The target is a response regulator transcription factor from Enterococcus.

Target sequence: MRTEKILVVDDDAAVRRLIWKALQSTGILIYQSESIEKTKDIVSRVTFDLFILDDNLERDSDGYYLVQMIREKYPLVPIIFFSSKKEEEDIIAALEMGVDSYITKPFSLNVFKAQVIASLNRARMIRKQLNV

Starting minibinder: MSEKAKELLKEALRKELKENGKDPSLVDGMSFDSYQEAITKLATKGIIGDKVYEKLQKILTKIFFN

All structures here are computed predictions, and every outcome comes from scoring their interfaces rather than from measurement.

Q: How does Ala43Met, in the binder's third helix, compare with the starting design?

A: It scores far below. Alanine rests against target Tyr31, whereas the methionine variant cannot be placed reliably. There may be room only for a small side chain.

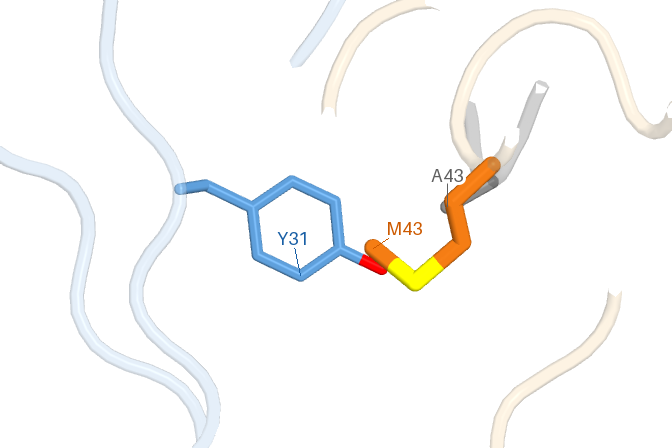
Ala43Met overlaid on the earlier pose, with the old side chain gray, the new one orange and target Tyr31 blue. The close-ups each come from a single predicted structure, whose polar contacts are dashed; the text follows the consensus of the predictions, so the two can differ.

Q: What does Thr61Tyr do in the fourth helix?

A: This too scores far below the start, which remains the running best. Threonine hydrogen-bonds to target Trp20 and Gln24. With tyrosine no dependable binding arrangement emerges, perhaps because this design cannot accommodate the ring.

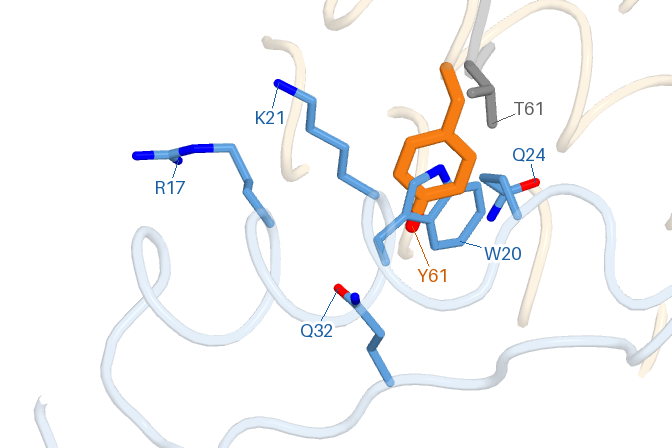
Thr61Tyr overlaid on the earlier pose, near target Trp20 and Gln24.

Q: How does Ala5Glu/Thr44Val fare?

A: It scores above the start and becomes the running best. Binder position 5 has no lasting target contact either way. Valine keeps threonine's contacts with target Ile42 and Arg45 but loses Val46. Replacing a hydroxyl with a methyl may suit this largely nonpolar patch, though neither edit is tested alone.

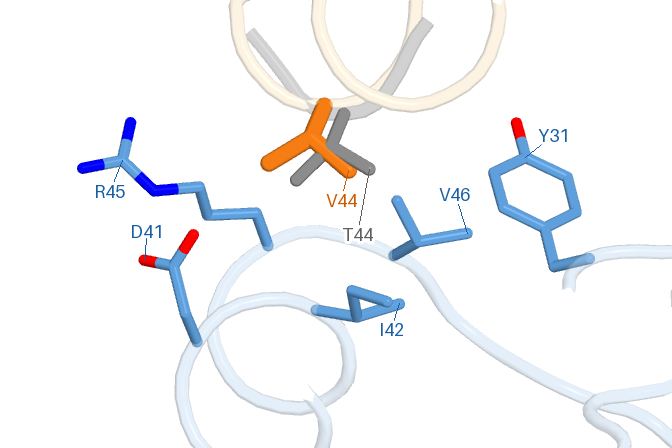
Thr44Val among target Ile42, Arg45 and Val46.

Q: What follows from Gln36Gly in the third helix?

A: The variant scores above the running best and is kept. Glutamine lies against target Trp20 and Gln32, which glycine only grazes. Binder Phe32 and Asp33 release target Arg17, while binder Tyr35 reaches target Trp20 and binder Thr40 hydrogen-bonds to the backbone of target Gln32. Removing the side chain seems to let the helix resettle.

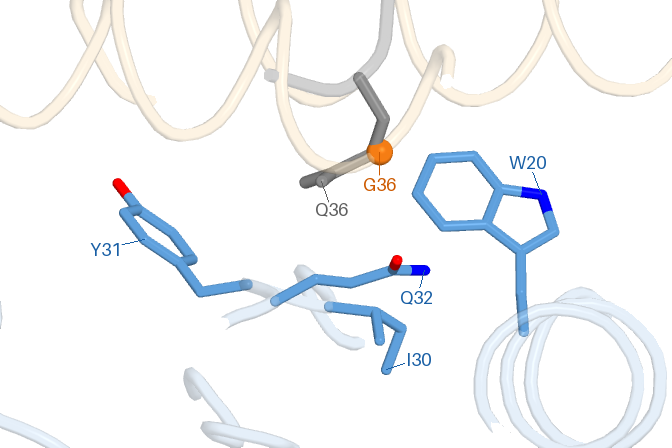
Gln36Gly beside target Trp20 and Gln32.

Q: And Tyr35Pro, next door?

A: It scores above the running best and carries forward. Tyrosine touches target Arg17 and Trp20, while proline makes no consistent contact, so contacts do not explain the gain. Proline often suits the start of a helix, and may do so here.

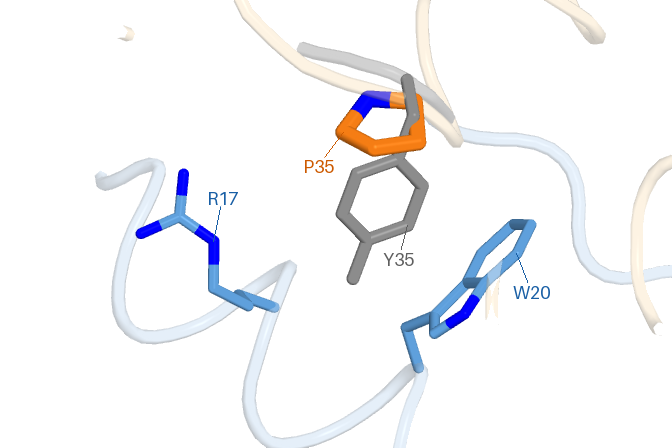
Tyr35Pro near target Arg17 and Trp20.

Q: Where does Lys41Arg/Glu54Val land?

A: It scores far below the running best. Arginine brings its positive charge close to target Lys38, which loses its salt bridge to binder Glu37. Valine, like glutamate, touches target Leu29. Repulsion is a plausible cause, but either edit could be responsible.

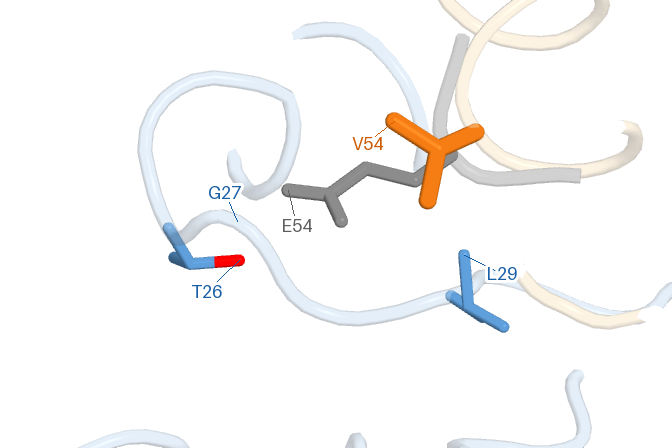
Glu54Val near target Gly27 and Leu29.

Q: How does Thr61Tyr behave in the current design?

A: It scores below the running best. The ring leans on target Lys21 and Gln24, apparently without making up for threonine's lost hydrogen bonds to target Trp20 and Gln24.

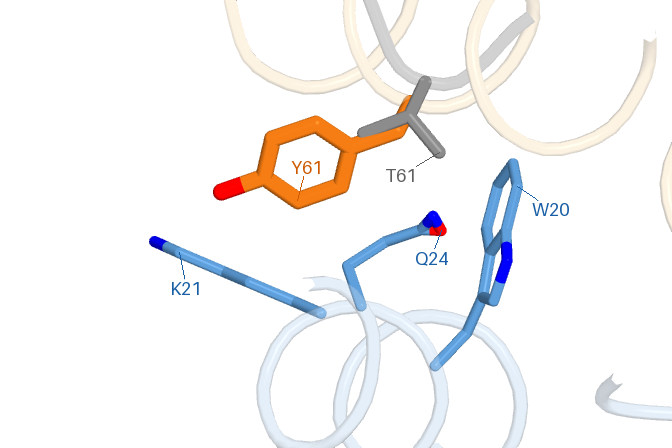
Thr61Tyr with target Trp20, Lys21 and Gln24.

Q: What about Glu54Leu in the fourth helix?

A: It scores about level with the running best and is not kept. Leucine retains the contact with target Leu29 and adds target Gly27, to no clear benefit.

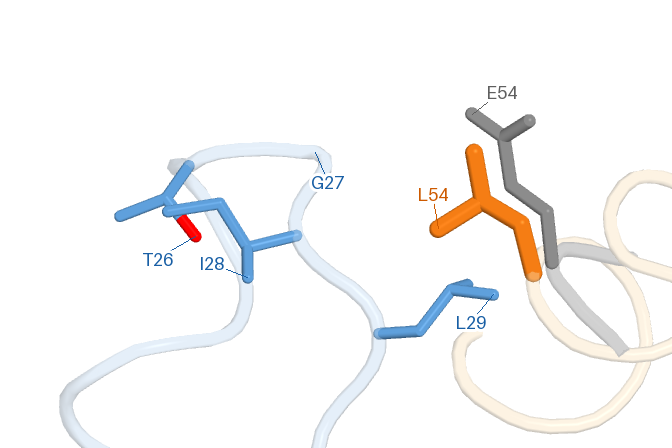
Glu54Leu beside target Gly27 and Leu29.

Q: What happens with the combination Glu54Leu/Thr61Tyr?

A: The pair scores above the running best and replaces it. Leucine again touches target Gly27 and Leu29. Tyrosine still forfeits the hydrogen bonds, but now meets target Trp20 as well as Lys21 and Gln24, and binder Pro35 also reaches that tryptophan. Neither edit helps alone, so together they may seat the binder differently around it.

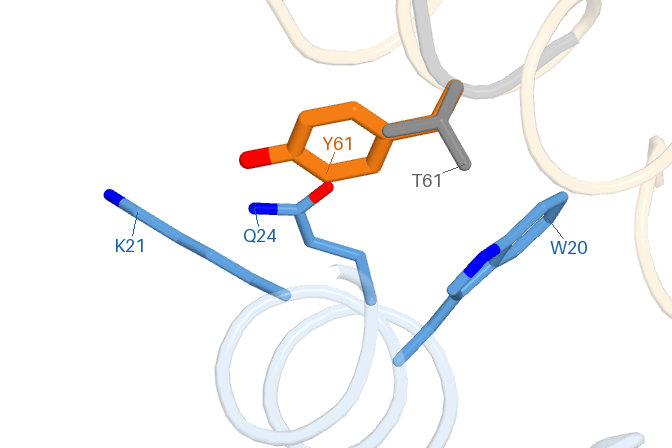
Thr61Tyr in the paired variant, with target Trp20, Lys21 and Gln24.

Q: How does Gly36Gln/Tyr61Thr, restoring two starting residues, compare?

A: It scores below the running best. Glutamine again presses against target Trp20 and Gln32, and threonine recovers its hydrogen bonds, but binder Pro35 and the tyrosine ring no longer cover the tryptophan. That lost packing may outweigh the restored contacts.

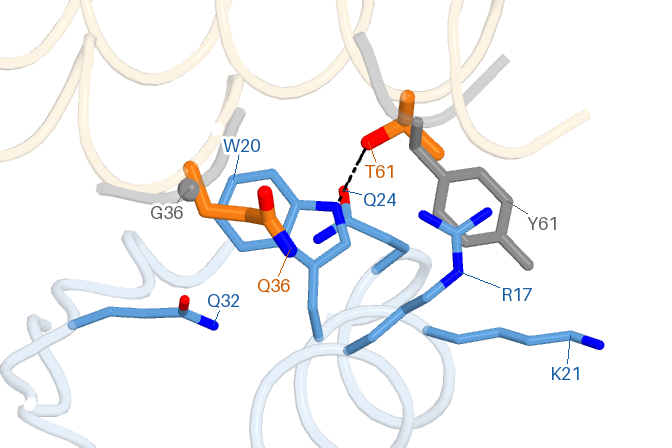
Gly36Gln/Tyr61Thr around target Trp20, Gln24 and Gln32.

Q: What is the effect of Glu37Asp/Tyr53Ala?

A: This variant scores above the running best, and both edits stay. Aspartate keeps the salt bridge to target Lys38 and, although near the negative target Glu34, gains a hydrogen bond from its backbone to target Gln32. Alanine keeps target Leu29 but gives up tyrosine's contacts with target Ile30 and Tyr31. Binder Ser34 now bonds to target Gln32, and binder Asp50 and Leu54 reach target Thr3. The shorter side chains may allow a closer fit, though their contributions cannot be separated.

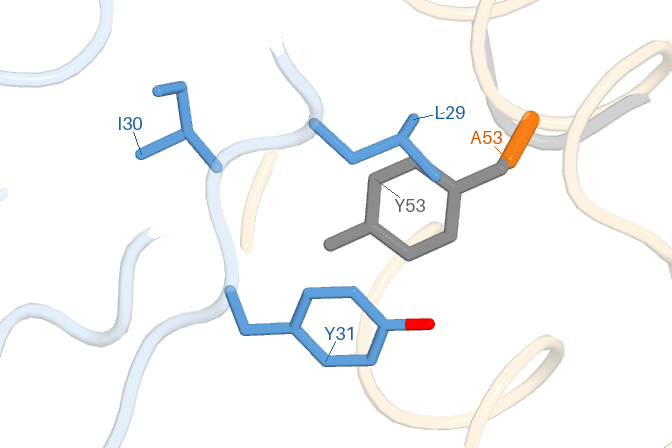
Tyr53Ala facing target Leu29, Ile30 and Tyr31.

Q: How does Asp37Ile do?

A: It scores far below the running best. Isoleucine touches target Arg16, Gln32 and Ser33 but loses the salt bridge to target Lys38 and the backbone hydrogen bond. Nonpolar contact seems a poor substitute at this polar site.

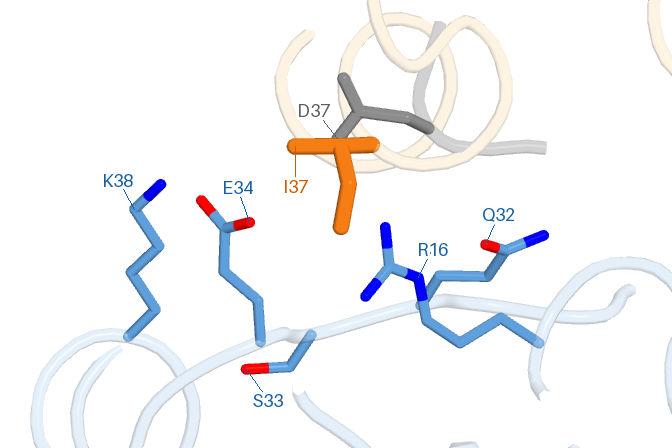
Asp37Ile among target Arg16, Gln32 and Lys38.

Q: What does Gly36Arg bring?

A: The variant scores below the running best. Unlike glycine, arginine packs against target Arg17, Trp20 and Gln32 and hydrogen-bonds to the last, but its charge sits near target Arg16 and Arg17. Since glutamine also trails glycine here, bulk may matter as well as repulsion.

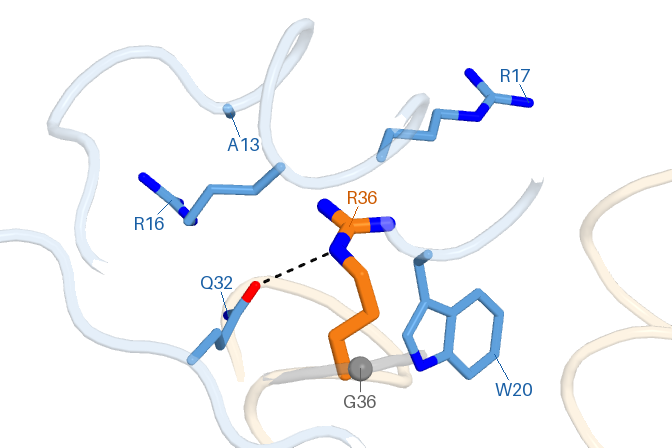
Gly36Arg near target Arg16, Arg17, Trp20 and Gln32.

Q: Where does Pro35Met/Tyr61Gln stand?

A: It scores far below the running best. Both new residues still touch target Trp20, and glutamine bonds to its backbone. However, hydrogen bonds from binder Asp37 to target Gln32 and from binder Gln57 to target Gln24 disappear, which may explain the drop.

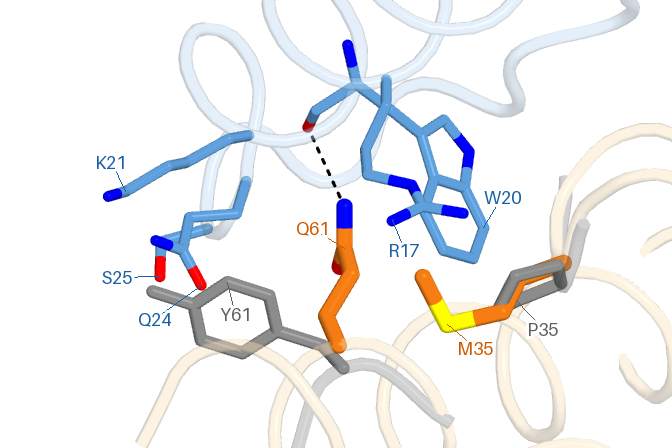
Pro35Met/Tyr61Gln around target Trp20 and Gln24.

Q: What comes of Val44Pro/Leu60Asn?

A: This pair scores far below the running best. Proline keeps target Tyr31 but trades target Ile42 for Arg45 and Val46, and asparagine loses leucine's faint contact with target Trp20. A proline this far into the third helix could distort it, though the edits are not separated.

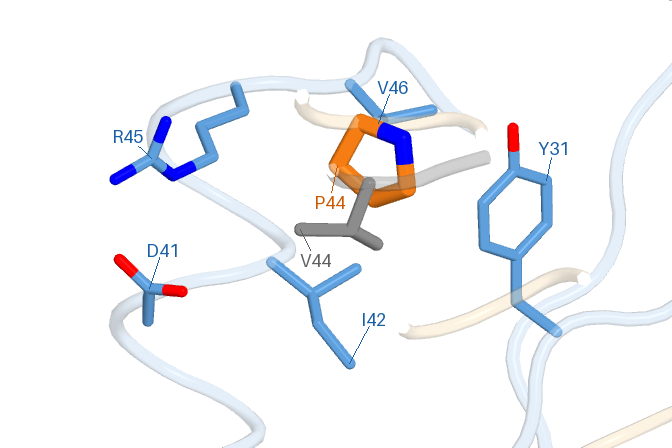
Val44Pro among target Tyr31, Ile42, Arg45 and Val46.

Q: How does Pro35His compare?

A: Histidine scores below the running best. It touches target Trp20 as proline does, but binder Asp37 loses its backbone bond to target Gln32. Given the result with tyrosine, proline's advantage may lie in backbone shape.

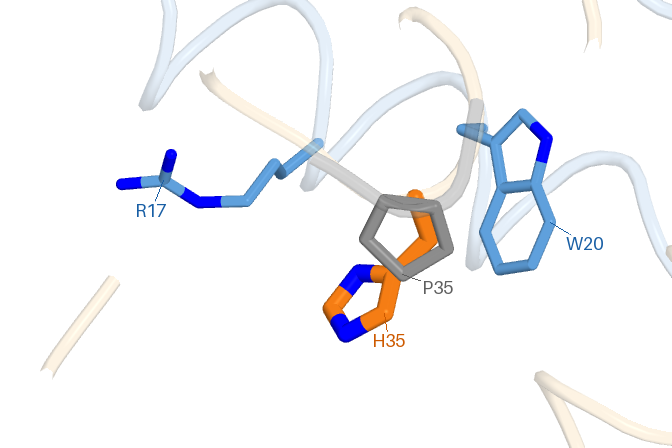
Pro35His beside target Arg17 and Trp20.

Q: And Asp37Tyr?

A: It scores far below the running best. Tyrosine lies against target Gln32 and hydrogen-bonds to target Lys38, but the salt bridge and backbone bond are gone. Along with isoleucine, this suggests a preference for a compact acidic residue.

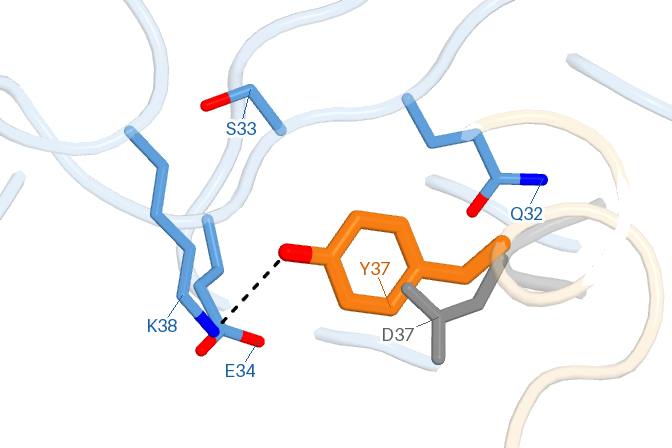
Asp37Tyr near target Gln32 and Lys38.

Q: What does Thr40Asn/Asp50Pro change?

A: It scores below the running best. Asparagine keeps threonine's contacts and adds a bond to the backbone of target Ile30. Proline loses the salt bridge to target Lys5 and the contact with target Leu29, and binder Ser34 and Asp37 lose their bonds to target Gln32. These losses probably outweigh the gain.

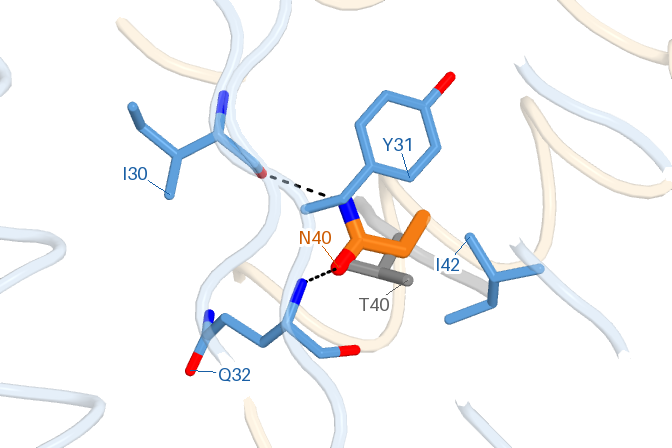
Thr40Asn facing target Ile30, Tyr31 and Gln32.

The best design overall carries Ala5Glu/Tyr35Pro/Gln36Gly/Glu37Asp/Thr44Val/Tyr53Ala/Glu54Leu/Thr61Tyr. It scores far above the start, and its interface is predicted with confidence.

Final sequence: MSEKEKELLKEALRKELKENGKDPSLVDGMSFDSPGDAITKLAVKGIIGDKVALKLQKILYKIFFN

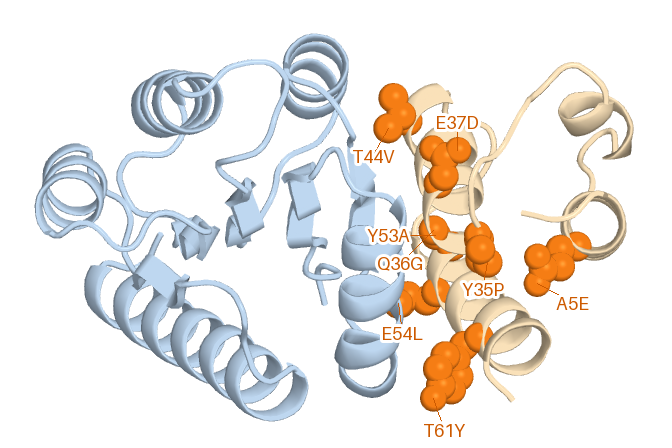
The final complex, with the target pale blue, the binder pale orange and the changed side chains as orange spheres.

The predictions favor a binder that follows the target's strand from Leu29 to Gln32 and surrounds target Trp20. In the binder's third helix, they favor proline at 35, glycine at 36 and an acidic residue at 37 facing target Lys38. Compact binder residues Thr40, Ala43 and Val44 cover target Tyr31.

In the fourth helix, the favored design pairs binder Asp50 with target Lys5 and sets nonpolar Ala53 and Leu54 against target Leu29. Tyrosine at binder position 61 is favored only alongside Leu54. Binder Gln57 hydrogen-bonds to target Gln24 and the target backbone, and binder Phe65 rests on target Trp20, though no edit tests either.

The predictions disfavor bulk at binder positions 36 and 43 and large uncharged residues at 37. Less certainly, they count against arginine near the target's positive residues, proline at binder positions 44 or 50, and edits that break the hydrogen bonds to target Gln32.